The target is the NIF system FeS cluster assembly NifU C-terminal domain-containing protein from Archaea.

Target sequence: MEMKEATVEKAIKSYNRYRSPLATANLIEFKGNRFKVRFEGNFCYSCGFDEYFVDLVYELEDEGLKTRLSEFHPENNDRFIAEYEIVGPDDSE

Starting minibinder sequence: PSLEEIAKEIFKKLVEEFKEKLRELVENKKLDVEEKEKVLIEILQEMLNEFNRRIRDRLDERGRTRARKIFLNEINELIAIAEEEIKKAN

Here is the predicted structure of the unmutated complex.
Amino acid sequence: MEMKEATVEKAIKSYNRYRSPLATANLIEFKGNRFKVRFEGNFCYSCGFDEYFVDLVYELEDEGLKTRLSEFHPENNDRFIAEYEIVGPDDSE
Amino acid sequence: PSLEEIAKEIFKKLVEEFKEKLRELVENKKLDVEEKEKVLIEILQEMLNEFNRRIRDRLDERGRTRARKIFLNEINELIAIAEEEIKKAN
Repeated sequence: MEMKEATVEKAIKSYNRYRSPLATANLIEFKGNRFKVRFEGNFCYSCGFDEYFVDLVYELEDEGLKTRLSEFHPENNDRFIAEYEIVGPDDSE
Repeated sequence: PSLEEIAKEIFKKLVEEFKEKLRELVENKKLDVEEKEKVLIEILQEMLNEFNRRIRDRLDERGRTRARKIFLNEINELIAIAEEEIKKAN
């Protein structure tokens, strides 16, 4: 397993430990320095739901991986796909 | 006040505000365990929405994320308690 991909999985586990079942994240694609995460939960009906995708950016930062949220779109009423980009290693340990 | 103090203060207030809804759910005789767990998630989402509203103007983005994590840790403990009570009631 790629070290960065393992770090992403670890951050997602941490995300889910605190937020599931209200918001649940799953890694669905990892390709180069970009990855896609499926988010599920009732938060999809709430104002400010995009902050739930930003929450993962900070989980990743805590694991030493600096990222940015590059895009998101609905998959259906209860699901979003969010895409992240890993930023330069000079901001990582 | 620390992010922990803010998040826990709001959590305590929200538990008090929602405790009748939670009690009514646990004591509902028309719902089975699975149905009660679905309604529990809906109630907890309402509590989280209120938390998000109350912190919106108090904290910047990083602060909101960190405070939300603390709040959700408290919610996880509440889930464990409520699920146990639901099983006892059914």

All structures and binding outcomes described here come from computation rather than measurement.

The first variant carries L48K, in helix 2 of the binder, where the leucine rests against the target's L22 and Y52. It comes out far behind the starting design in the prediction, so the start remains the incumbent, the best design so far and the parent of the next variant. No reliable bound arrangement emerges, probably because a charged lysine is costly to bury between an aliphatic side chain and an aromatic ring.

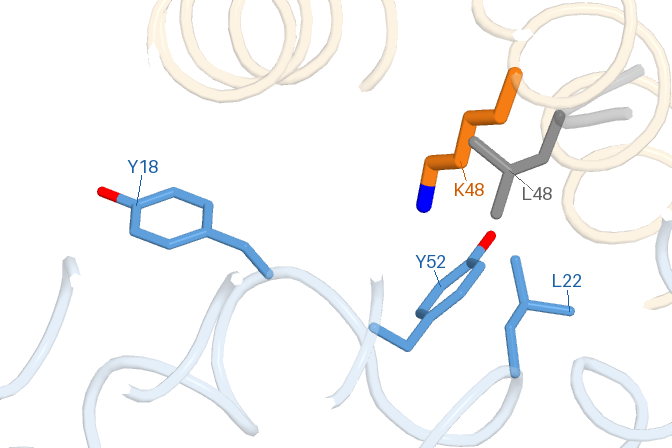
The binder's L48K mutation, with the old side chain in gray, the new one in orange, and target residues Y18, L22 and Y52 in blue. Throughout, dashed lines are the polar contacts of just the one model drawn; the text counts only contacts that most of the models share.

In helix 3, T65I replaces a threonine that hydrogen-bonds to the target's D55 and lies against both D55 and Y58. This variant scores below the incumbent. Isoleucine keeps the packing and extends it to the target's V54, but loses the hydrogen bond, while the binder's E61 ends up near the like-charged target E51. A purely nonpolar side chain may be a poor neighbor for the aspartate.

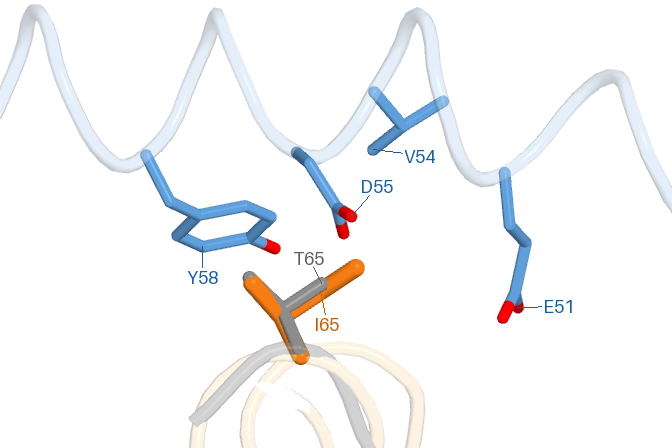
T65I beside target residues E51, V54, D55 and Y58.

L48N/K69L alters both helices: the leucine that meets the target's L22 and Y52, and a lysine that lies along the target's Y18 and forms a salt bridge with its E59. The variant is expected to be a much weaker binder than the incumbent, and it cannot be placed on the target with confidence. Losing either the hydrophobic contact or the charge pair could be responsible.

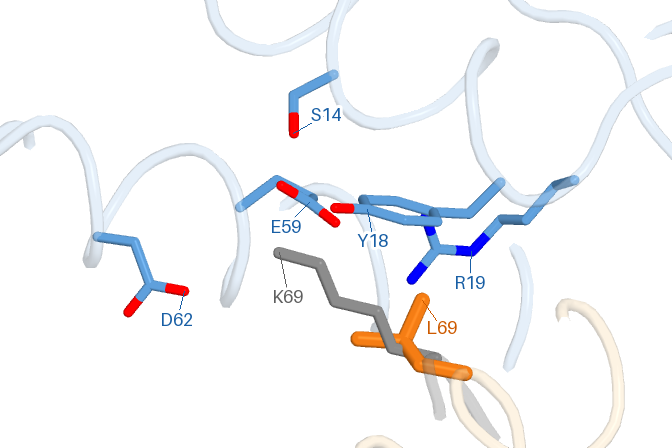
K69L among target residues S14, Y18, R19, E59 and D62.

R62G removes a helix 3 side chain that touches the target's Y58 and pairs with the target's E61. The prediction puts the variant about level with the incumbent, which is retained. Glycine only grazes Y58 and cannot form the salt bridge, suggesting that this arginine's contacts contribute little on balance.

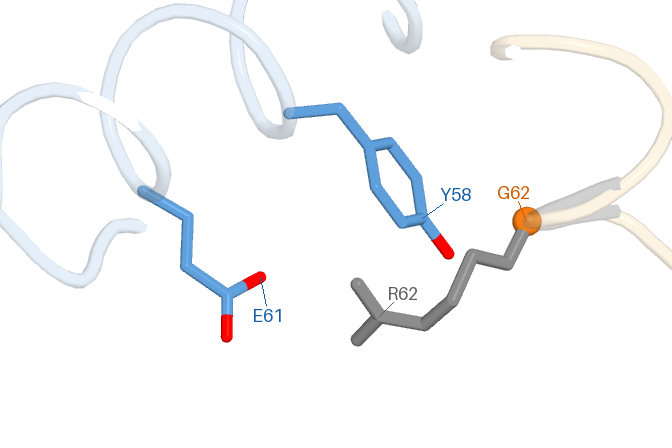
R62G with the target's Y58 and E61.

Two positions along, R64H replaces an arginine that forms a salt bridge with the target's E51. The variant comes out behind in the prediction. Histidine hardly reaches E51, and being shorter and mostly uncharged at neutral pH, it is probably unable to stand in for arginine in this pair.

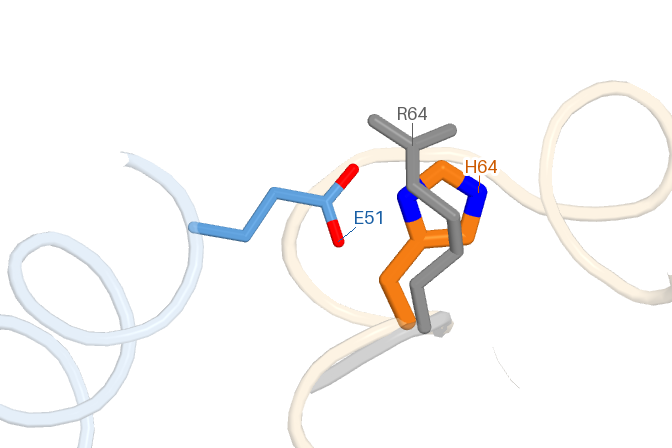
R64H next to the target's E51.

K69E reverses the charge of the helix 3 lysine that contacts the target's Y18 and E59. It scores below the incumbent. The glutamate finds a salt bridge with the target's R19 but sits close to E59, where repulsion is likely. The binder's R62 also switches from target E61 to target D62, and the binder's N73 and N76 lose their respective contacts with Y18 and the R17 backbone on the target. The new pairings apparently do not repay these losses.

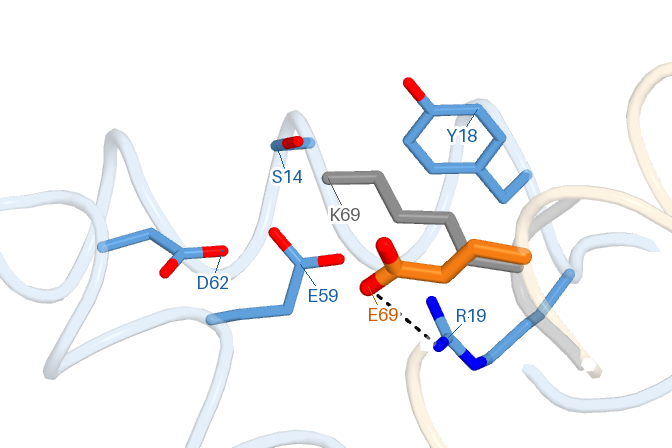
K69E and nearby target residues, including Y18, R19 and E59.

E61I/R68A removes two charges from helix 3. The binder's E61 lies against the target's V54 and Y58 and hydrogen-bonds to the latter, while the binder's R68 bridges the target's E51 and D55. In the prediction the variant falls far behind, with no dependable binding mode. Leaving those target carboxylates without R68 is a plausible cause, although the lost bond to Y58 may matter too.

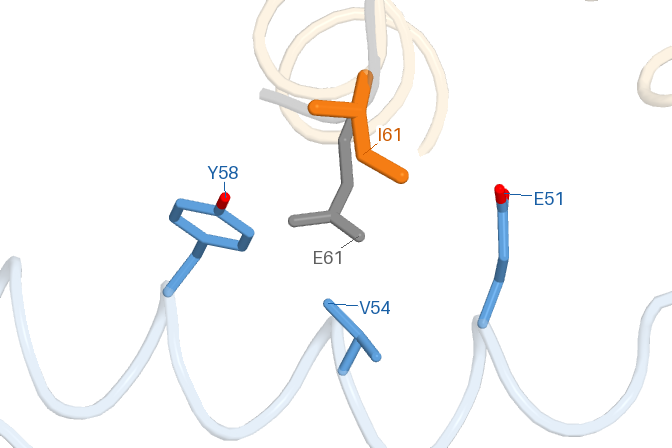
E61I with target residues E51, V54 and Y58, the variant being laid onto the earlier design's pose.

Back in helix 2, Q45F puts an aromatic ring in place of a glutamine that sits against the target's N42 and F43. A weaker binder than the incumbent is expected. Phenylalanine keeps both neighbors and adds the target's L22, so the contacts do not explain the decline.

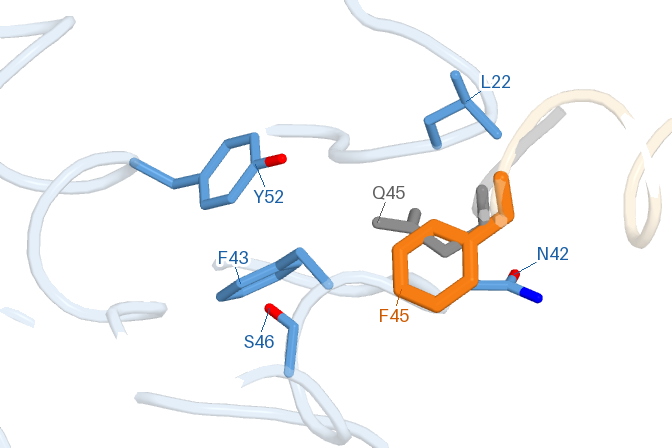
Q45F among target residues L22, N42, F43, S46 and Y52.

R64Y changes the helix 3 arginine paired with the target's E51, this time to tyrosine. The variant scores far below the incumbent, and its position on the target is uncertain. Taken with R64H, this suggests that the site needs a long, positively charged side chain, for which neither ring substitutes.

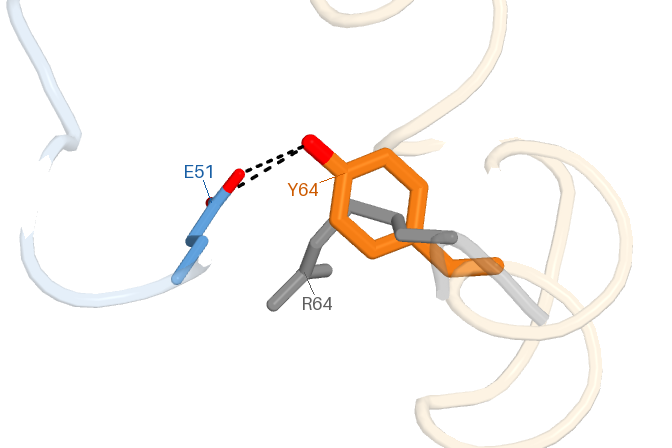
R64Y alongside the target's E51.

I41F/R68K enlarges a helix 2 isoleucine that rests on the target's P21 and shortens the helix 3 residue bridging the target's E51 and D55. It is expected to be a far weaker binder, and no well-defined complex is obtained. Lysine keeps the charge but may span two carboxylates less well than arginine's broad guanidinium group. Equally, phenylalanine may crowd P21; neither mutation is tested alone.

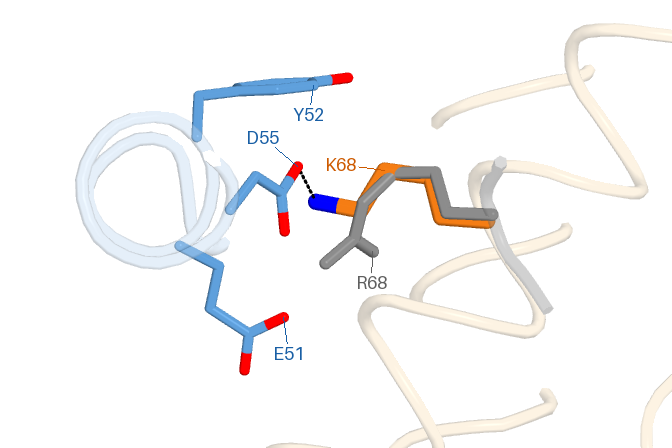
R68K with target residues E51, Y52 and D55.

With K69F, phenylalanine takes the place of the lysine that meets the target's Y18 and E59. The prediction leaves this variant far behind the incumbent. The ring lies against E59 and no longer engages Y18. A carboxylate thus trades its counter-charge for a nonpolar neighbor, which is likely to be unfavorable.

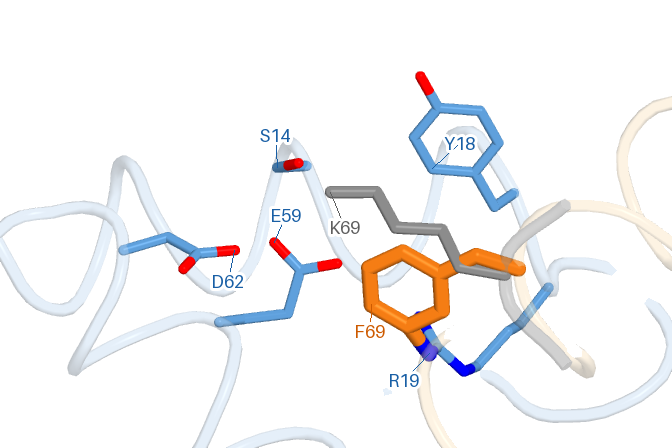
K69F in the vicinity of the target's Y18, R19 and E59.

K69Y exchanges the same lysine, the partner of target Y18 and E59, for a ring bearing a hydroxyl. It too scores far below the incumbent. Tyrosine touches Y18 and hydrogen-bonds to it, but the salt bridge is gone, as is the bond from the binder's N76 to the target's R17 backbone. Every replacement tried at position 69 removes the positive charge beside E59, which is probably their shared weakness.

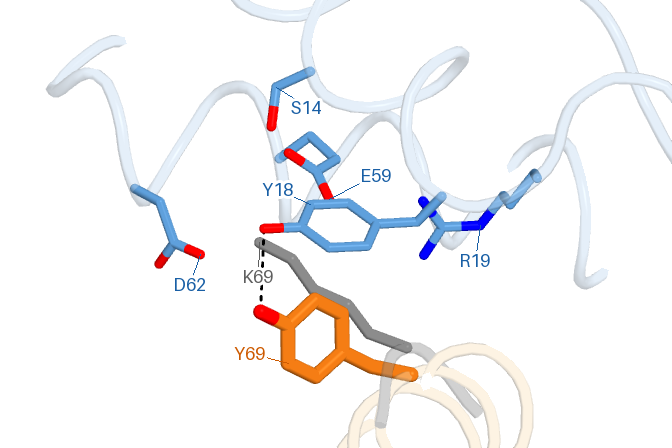
K69Y with target residues S14, Y18, R19, E59 and D62.

Farther along helix 3, I75L changes an isoleucine that only brushes the target's L22. The variant comes out ahead in the prediction and becomes the incumbent. Leucine makes equally slight contact, but the binder's R68 now lies against the target's Y52 and the binder's I79 reaches the target's P21, while binder N73 leaves target Y18. The benefit seems indirect, perhaps because the differently branched side chain lets the helix settle more favorably.

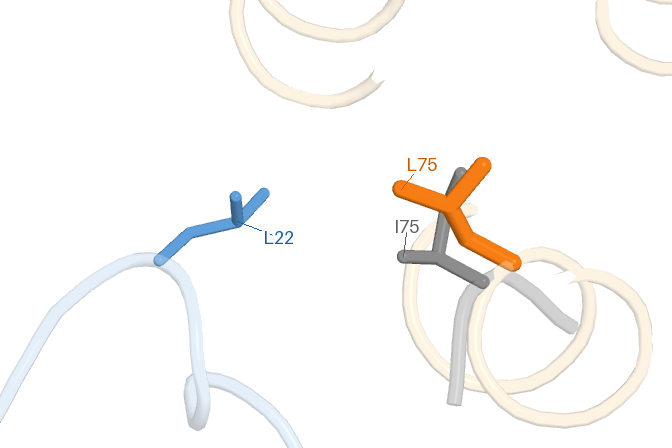
I75L near the target's L22.

On this background, T65W/A82L changes two helix 3 residues: the threonine that contacts the target's D55 and Y58, and an alanine with no persistent target contact. The variant scores above the incumbent and replaces it, so both mutations are carried forward with I75L. Tryptophan spreads across the target's D55, Y58, E59 and D62 and hydrogen-bonds to its Y18 and E59. The binder's I41 also gains target L22, and the binder's N76 bonds to the Y18 backbone. Since L82 still makes no lasting contact, tryptophan's combination of surface and polarity is the likelier cause, though the two mutations are not separated.

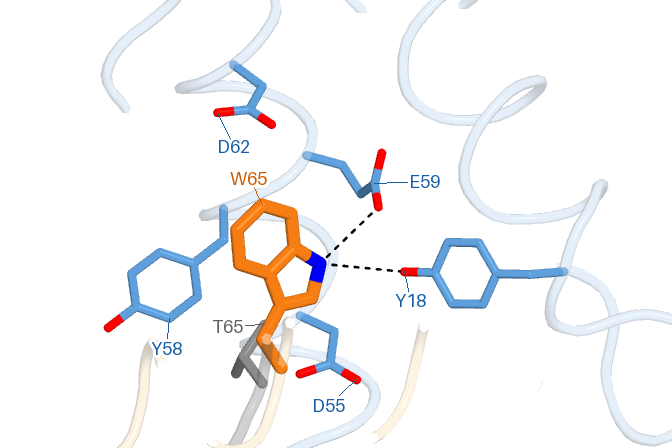
T65W among target residues Y18, D55, Y58, E59 and D62.

N49V/W65R replaces that tryptophan, with its broad footprint around the target's Y58, and a helix 2 asparagine lying against the target's loop residues C44 and C47. The result is expected to be a much weaker binder than the new incumbent. No trustworthy placement is found, so the cause is unclear. Arginine may lack the ring surface the site favors despite its acidic neighbors, or the branched valine may suit the helix and adjacent loop poorly.

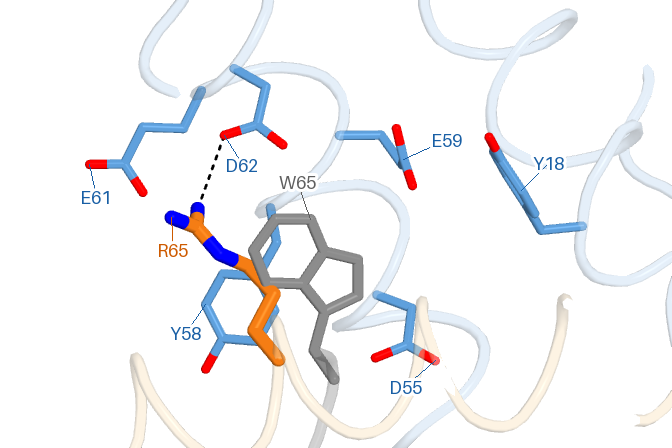
W65R with nearby target residues, including D55, Y58, E59 and D62.

L44Q/W65Y alters a helix 2 leucine in marginal contact with the target's L22, together with the tryptophan bonded to the target's Y18 and E59. It scores about the same as the incumbent and is not adopted. Tyrosine covers the target's D55, Y58 and E59 and hydrogen-bonds to E59 and D62, while the binder's Q44 settles against L22. Among other shifts, the bond from binder N52 to target Y52 is lost. Another hydrogen-bonding aromatic appears able to serve at position 65.

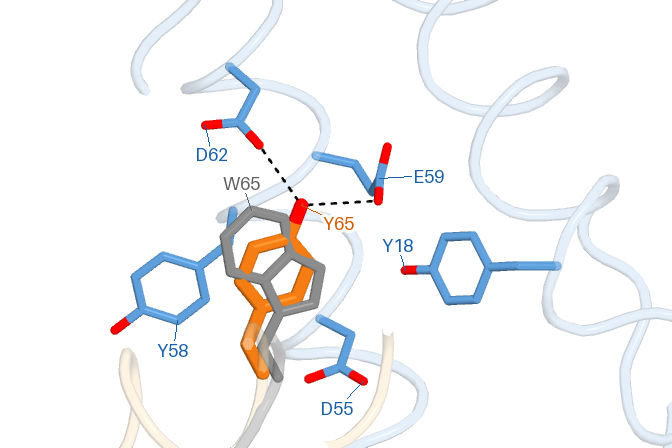
W65Y beside the target's Y18, D55, Y58, E59 and D62.

L44Q alone changes the leucine that skims the target's L22 and leaves W65 in place. The prediction is essentially unchanged, and the incumbent stays. Glutamine contacts the target's P21 and L22, but the binder's I41 loses both, so contact may simply be redistributed. This neutral result supports the reading that tyrosine roughly matches tryptophan in the preceding variant.

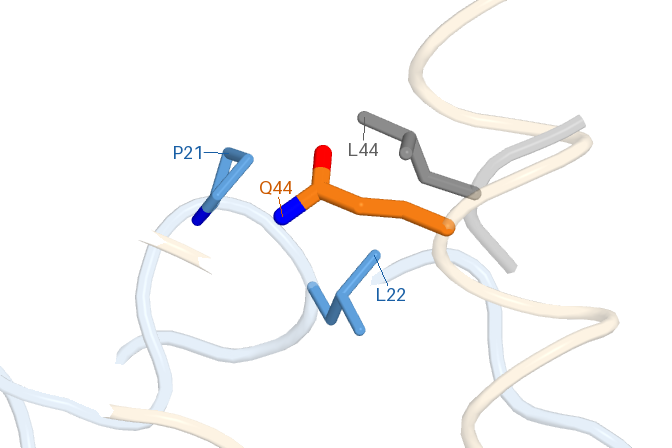
L44Q with the target's P21 and L22.

R56K shortens a helix 2 arginine that hydrogen-bonds to the backbone of the target's S46. The variant comes out level in the prediction and is not carried forward. Lysine holds no stable contact with the target, which suggests that this bond to the loop is dispensable.

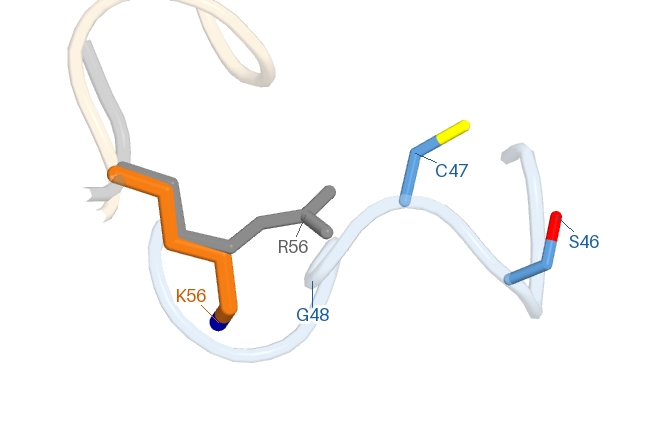
R56K by target residues S46, C47 and G48.

W65P/L72D replaces two helix 3 residues, the tryptophan covering the target's D55, Y58, E59 and D62 and a leucine resting on the target's Y18. It scores below the incumbent. The binder shifts: P65 retains D55 and Y58 and makes a backbone hydrogen bond to the target's R19, while D72 forms a salt bridge with R19 and a hydrogen bond with the target's Y52. The binder's I41 leaves target P21 and L22. The new polar contacts probably fail to offset the lost packing and proline's tendency to distort a helix.

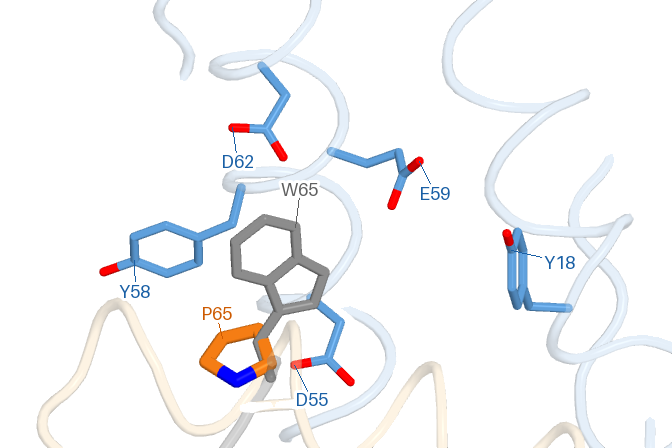
W65P amid target residues Y18, D55, Y58, E59 and D62.

The best design overall is therefore T65W/I75L/A82L, which is expected to be a stronger binder than the start and has a confidently predicted interface.

Final sequence: PSLEEIAKEIFKKLVEEFKEKLRELVENKKLDVEEKEKVLIEILQEMLNEFNRRIRDRLDERGRWRARKIFLNELNELIAILEEEIKKAN

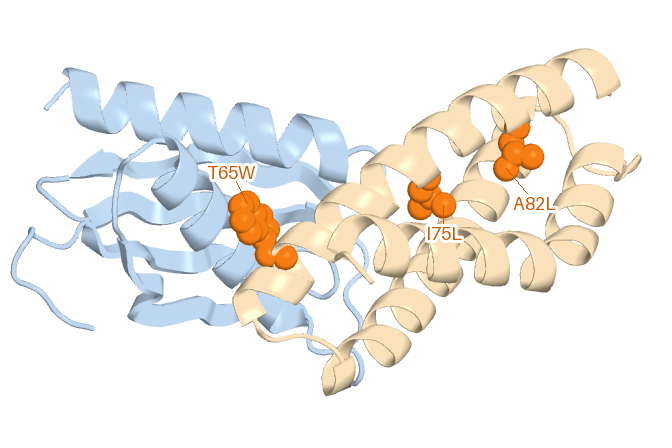
The whole final complex, with the target in pale blue, the binder in pale orange and the side chains that differ from the start as orange spheres.

The predictions favor a binder whose helix 3 presents positive charges to the target's acidic helix: R64 to target E51, R68 to target E51 and D55, and K69 to target E59. Single mutations support this at positions 64 and 69, whereas the case for arginine at 68 rests on double mutants. At position 65 they favor an aromatic side chain that can also hydrogen-bond, tryptophan or apparently tyrosine, lying across the target's Y58 and its acidic neighbors. On helix 2, position 48 is best kept hydrophobic against the target's L22 and Y52. Leucine is preferred to isoleucine at binder position 75, while positions 44, 56 and 62 tolerate the substitutions tried.

The predictions disfavor a charge at binder position 48, rings in place of R64 or K69, an acid at 69, isoleucine at 65 and phenylalanine at 45. Additional contacts do not by themselves make a better design here: the favored variants add packing while leaving the central salt bridges and the hydrophobic contact of L48 intact.